Biochemist: The target is a co-chaperone DjlA N-terminal domain-containing protein from unclassified Deltaproteobacteria.

Target sequence: MTDTEKLIYLSNLVIVARCDGETATSEVEVVTRACAEIGASNWTLQQALNQFGDPLPSLRALVRFSDRVRNLEDMIAICIADSELSPQEKKVIAKVAIDIGLSQDQTNQIISQVLAQR

Starting binder: SREEREALVKFLKKIKKQTGVDLTPYADELLAAMNPARSLMYQQGKVLDGVQEGRTLEEIIEILRNQ

The predicted pose of the binder on its target:
């Protein structure tokens, strides 16, 4: 991923974390872990975390399919950090999965795998 | 593992249909290069990325091994 795509990656995670209101500490921890995993700088993380908007920006597509899948997996990890998926979170996850070309069965398998790894 | 192989073969058939590149004969080699700690869908995505970027089988296997 380019530095621009690393910012997009983390920004998508922050948008998901904020989609139903406040961002919990556990959700920030997932974003911080994702930052380290993709090799993004702390400066990039701070740029993503300091996003403002009303309404929140739309999620942005990454170039590679594998990066889109990884980004979705991290979105799911954020949603389940403290609680089960809310109806709003389920809709966002479903929309992202459809946009990248995943079936409902494939999406459910990814959710189950993320749950097993927590 | 048998379920993972079946899923990979189905995904490789999709790659063949979409790109014309048939990796189904190499399913066992691809699966052996995969990291069980990573999701199968993510690693299948790495195979697709490699095919779309014009990578050889050997390059794709090396990509899977180095993740």

Structural biologist: All structures and outcomes here are computed rather than measured, so real binding may differ.

Biochemist: Could p.Tyr42His give the binder a tighter hold?

Structural biologist: No, the predicted hold is far looser. Tyr42, in binder helix 3, rests against the target's Ser66 and Arg70. With histidine, the complex cannot be modelled reliably. A smaller, more polar ring may cover that patch poorly.

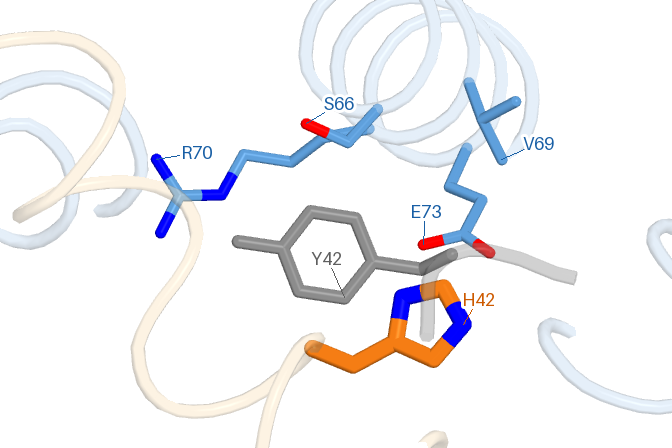
p.Tyr42His overlaid on the baseline pose near target Ser66 and Arg70, with the old side chain gray, the new orange and target residues blue. The close-ups each come from a single predicted structure, whose polar contacts are dashed; only those that persist from model to model count as bonds in the text.

Biochemist: What happens to binding with p.Tyr42Trp?

Structural biologist: It is predicted to weaken. Tryptophan still meets Ser66 and Arg70, and binder Lys14 gains a hydrogen bond to the target's Gly101 backbone. The contacts don't explain the loss, though the double ring may be too bulky.

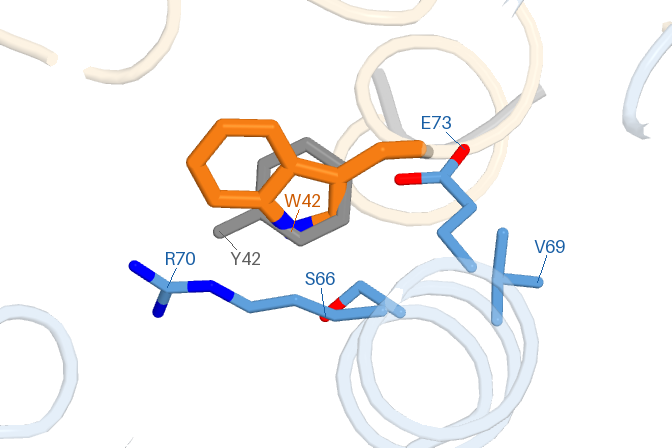
p.Tyr42Trp beside target Ser66 and Arg70.

Biochemist: Is p.Gln44Met bad news for binding?

Structural biologist: No, predicted binding rises, and this becomes the baseline. Neither residue at this helix 3 position keeps contact with the target. The Lys14 bond to Gly101 appears, but the weaker tryptophan candidate has it too. Methionine might instead stabilize the binder's helix.

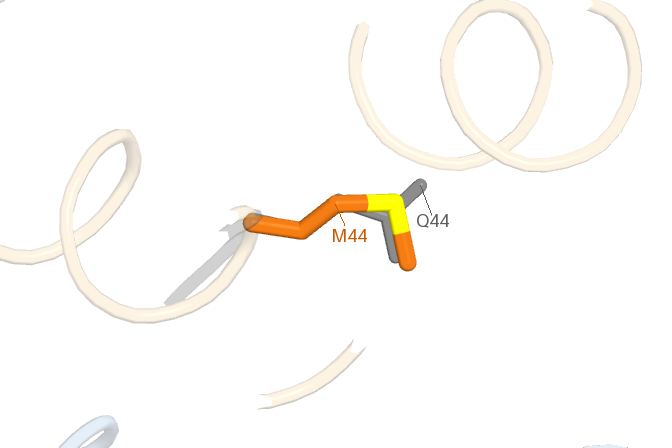
p.Gln44Met, with no target residue close enough to draw.

Biochemist: Could p.Phe11Leu tighten the hold?

Structural biologist: No, it loosens greatly in the prediction. Phe11 reaches from binder helix 1 to the target's Phe65, whereas leucine only grazes Gln106. Binder Met41 also loses target Val69, and the Lys14 bond goes. The aromatic ring probably completes a hydrophobic cluster that leucine cannot fill.

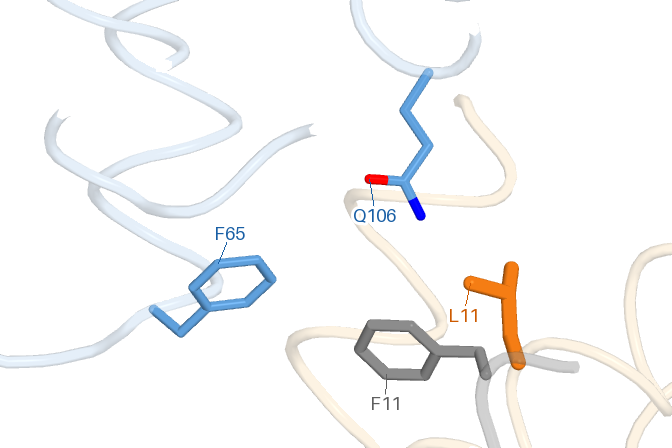
p.Phe11Leu with target Phe65 and Gln106.

Biochemist: What if we go with p.Tyr42Leu?

Structural biologist: Predicted binding is roughly unchanged, so tyrosine stays. Leucine keeps the packing against Ser66 and Arg70, although the Lys14 bond disappears. Apparently this position can do without an aromatic ring.

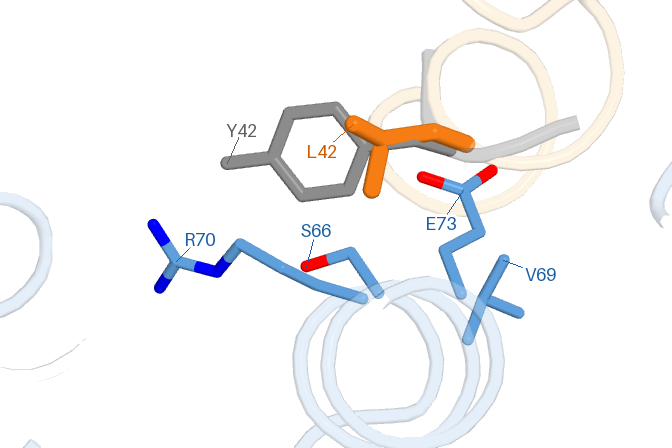
p.Tyr42Leu beside target Ser66 and Arg70.

Biochemist: Does p.Tyr42Phe hurt binding?

Structural biologist: No, it is predicted to be neutral, and the baseline stands. Phenylalanine touches the same two residues, so the hydroxyl seems dispensable. Together, these variants suggest a preference for a hydrophobic side chain smaller than tryptophan.

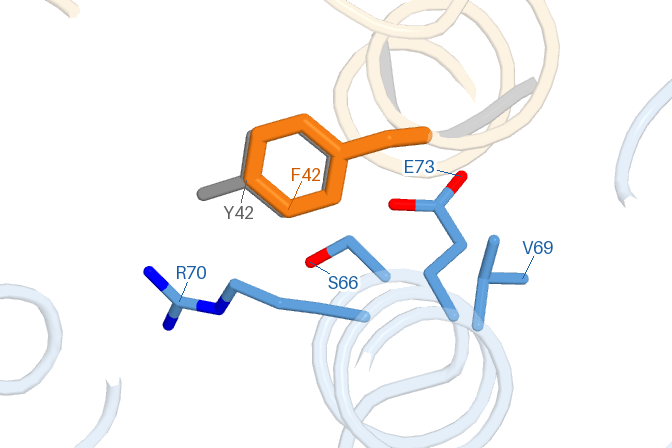
p.Tyr42Phe beside target Ser66 and Arg70.

Biochemist: Could p.Ser39Asp strengthen the grip?

Structural biologist: No, the modelled grip is far weaker. Ser39, in the binder loop before helix 3, hydrogen-bonds to the target's Glu73. Aspartate leaves no trustworthy bound arrangement, plausibly because it replaces a hydrogen-bond donor with a negative charge facing another.

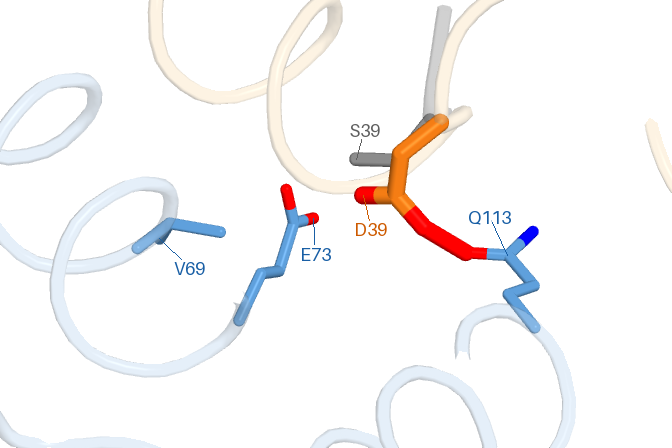
p.Ser39Asp with target Val69, Glu73 and Gln113.

Biochemist: And what does p.Ser39Asn do?

Structural biologist: Predicted binding falls sharply. Asparagine packs against and hydrogen-bonds to target Gln113, but the Glu73 bond is gone, as is Lys14's. Removing the charge is therefore insufficient; the site seems to need a short hydroxyl group facing Glu73.

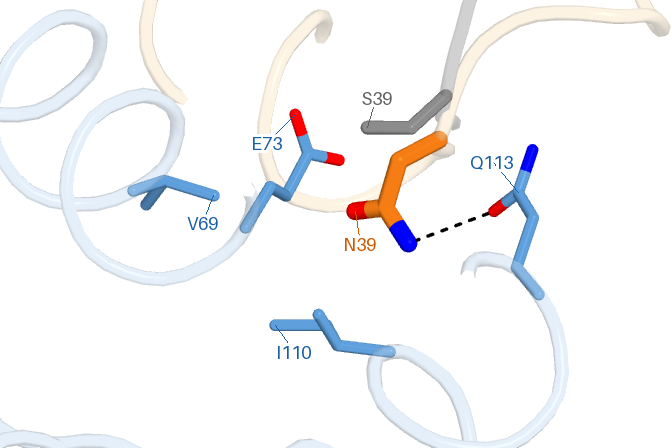
p.Ser39Asn with target Glu73, Ile110 and Gln113.

Biochemist: Is p.Lys46Arg a setback?

Structural biologist: Yes, binding is expected to suffer. Both residues lean from helix 3 onto target Ser66, so the contacts offer no clear reason. A bulkier positive group may be unwelcome near the target's Arg64.

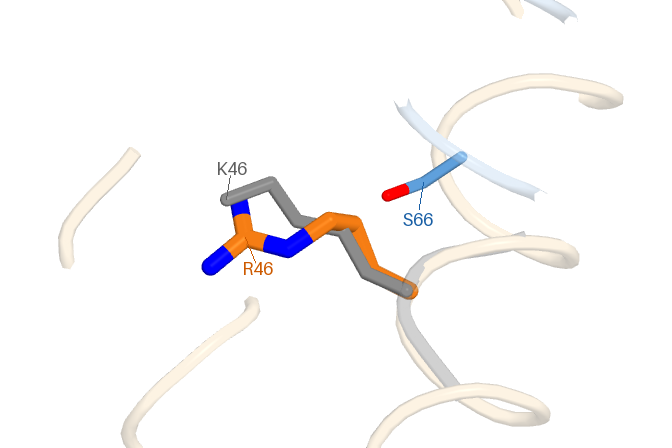
p.Lys46Arg beside target Ser66.

Biochemist: Could p.Leu48Val give a firmer hold?

Structural biologist: No, the computed hold is looser. Valine, like leucine, reaches from helix 3 to target Phe65, but binder Met41 loses its contact with that ring. The shorter side chain probably leaves the cluster less snug.

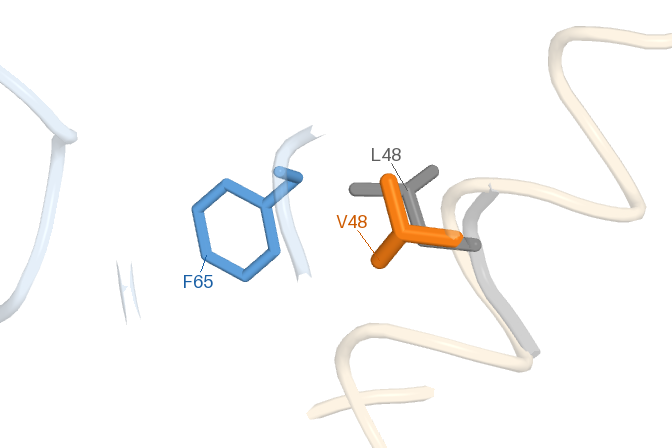
p.Leu48Val against target Phe65.

Biochemist: What happens with p.Lys46Leu?

Structural biologist: Predicted binding improves, making this the baseline, with Met44 retained. Leucine still rests on Ser66. Binder Asp49 gains a salt bridge to target Arg64, and binder Arg55 no longer sits near that like charge. Removing a positive charge plausibly suits this area, which fits the arginine result.

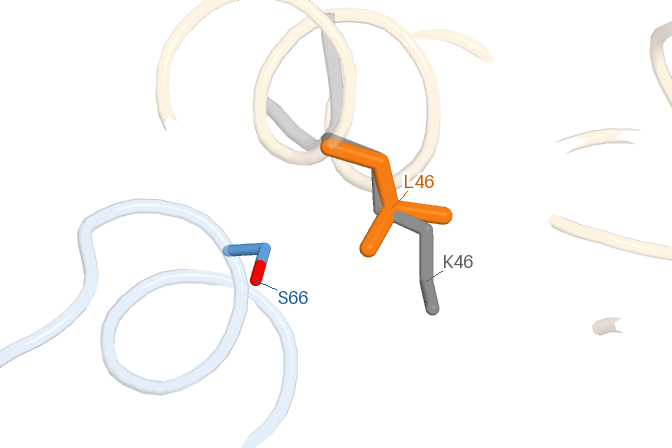
p.Lys46Leu beside target Ser66.

Biochemist: Is p.Arg38Ala + p.Asp49Gly bad for binding?

Structural biologist: Yes, predicted binding suffers badly, and no dependable complex emerges. In the baseline, the binder's loop residue Arg38 lies near target Arg70, a like charge. Asp49, in helix 3, pairs with Arg64 and hydrogen-bonds to the Phe65 and Ser66 backbone and the Ser66 side chain. Glycine can do none of that with no side chain, making it the likelier culprit, but neither mutation is tested alone.

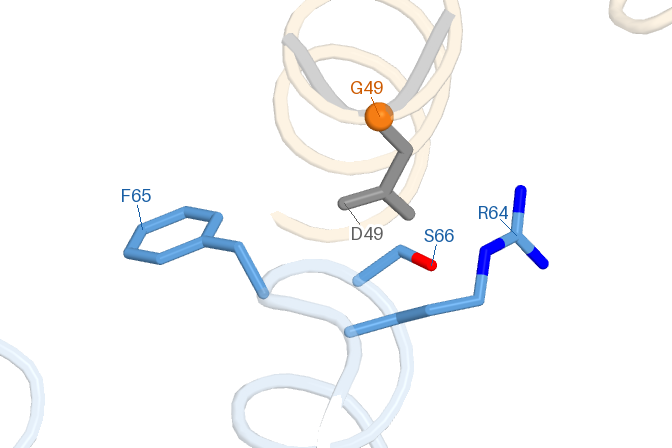
p.Asp49Gly overlaid on the baseline pose, with target Arg64, Phe65 and Ser66.

Biochemist: Could p.Gly45Asn tighten the hold?

Structural biologist: No, the predicted hold is much looser. Gly45, in helix 3, only brushes target Phe65 and Ser66. Asparagine presses on both, and binder Arg38 gains a salt bridge to Glu73. However, Met41 loses target Phe65 and Leu102, and Leu46 loses Ser66. The added side chain seems to wedge the surfaces apart.

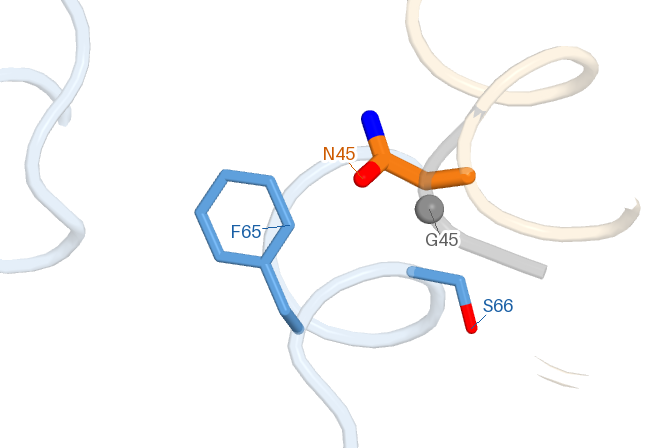
p.Gly45Asn against target Phe65 and Ser66.

Biochemist: What comes of p.Arg38Lys + p.Glu53Pro?

Structural biologist: Modelled binding gets far weaker. The binder shifts on the target, and neither new residue keeps a steady contact. Position 38 leaves Arg70's vicinity, while Glu53's salt bridge to target Arg64 vanishes. Proline could also distort the end of helix 3, though the two effects cannot be separated.

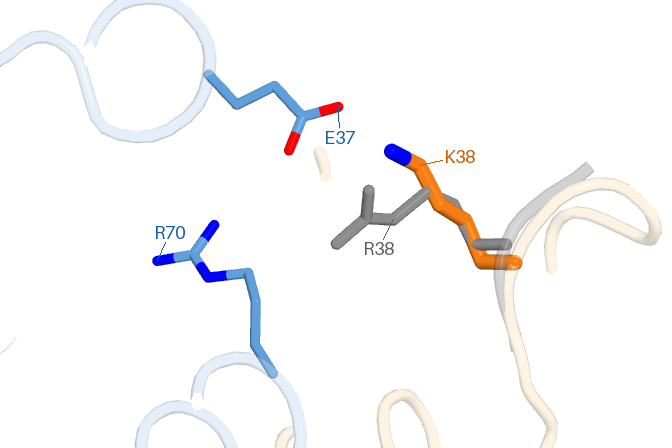
p.Arg38Lys with target Glu37 and Arg70.

Biochemist: Does p.Leu40Phe do any harm?

Structural biologist: No, predicted binding stays similar, and leucine is kept. Leu40, at the start of helix 3, just skims target Gln113. Phenylalanine hydrogen-bonds to it through the backbone, which needs no particular side chain, so the ring seems to add little.

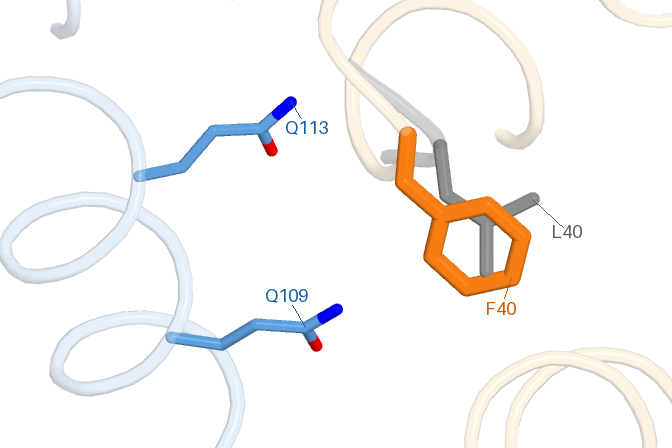
p.Leu40Phe near target Gln109 and Gln113.

Biochemist: Could p.Val9Ile improve the grip?

Structural biologist: No, the expected grip is about the same, so the baseline holds. Neither residue at this helix 1 position engages the target, and the extra carbon appears to be tolerated.

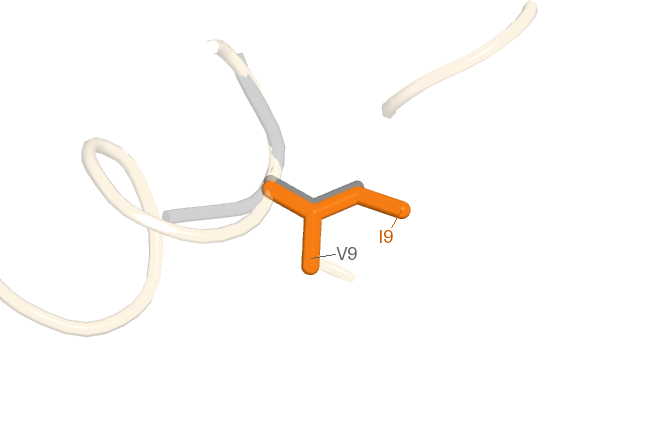
p.Val9Ile, with no target residue close enough to draw.

Biochemist: What happens if we go with p.Glu4Ala + p.Ser39Thr?

Structural biologist: Predicted binding improves, and both mutations join the baseline. Position 4, in helix 1, has no lasting target contact before or after. Thr39 keeps the hydrogen bond to Glu73 and adds packing against Glu73 and Gln113. The backbones of binder Ala37 and Leu40 gain bonds to target Gln117 and Gln113, respectively. Threonine's hydroxyl plus a methyl is an appealing explanation, but alanine could also contribute by favoring the helix.

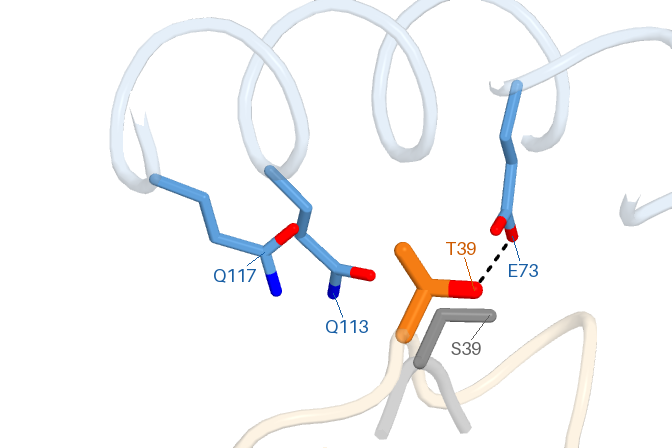
p.Ser39Thr with target Glu73, Gln113 and Gln117.

Biochemist: Which design is best overall?

Structural biologist: That one, carrying p.Glu4Ala + p.Ser39Thr + p.Gln44Met + p.Lys46Leu. It is predicted to bind far better than the starting binder, with a confidently modelled interface.

Final binder: SREAREALVKFLKKIKKQTGVDLTPYADELLAAMNPARTLMYQMGLVLDGVQEGRTLEEIIEILRNQ

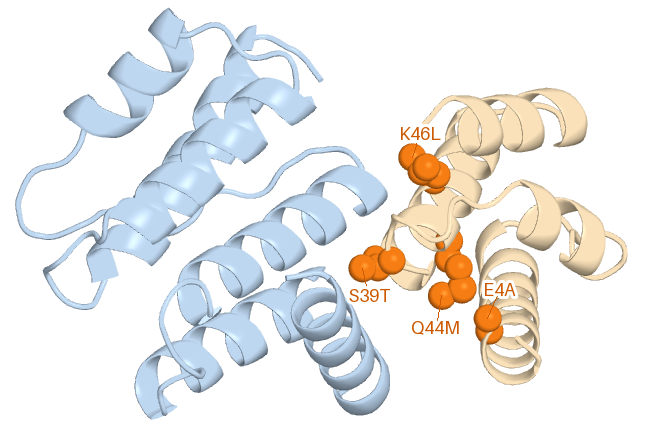
The final complex, with the target pale blue, the binder pale orange and side chains that differ from the start as orange spheres.

Biochemist: So what does this target want from a binder?

Structural biologist: The predictions favor hydrophobic packing around target Phe65. Binder Met41 spans Phe65, Val69, Leu102, Gln106 and Ile110, though it is never varied. Phe11 and Leu48 each outperform a smaller replacement, although Phe11's own contact with Phe65 is not evident in the final model. Gly45 appears to let the surfaces close, and position 42 accepts tyrosine, phenylalanine or leucine against Ser66 and Arg70.

On the polar side, they favor serine or threonine at binder position 39 for Glu73, and acidic residues at 49 and 53 facing Arg64, though those two are only altered alongside other mutations. Leucine at 46 and methionine at 44 also help, the latter without steady target contact.

They disfavor positive charge at 46, added bulk at 45, histidine or tryptophan at 42, aspartate or asparagine at 39, and shrinking the side chains at 11 and 48.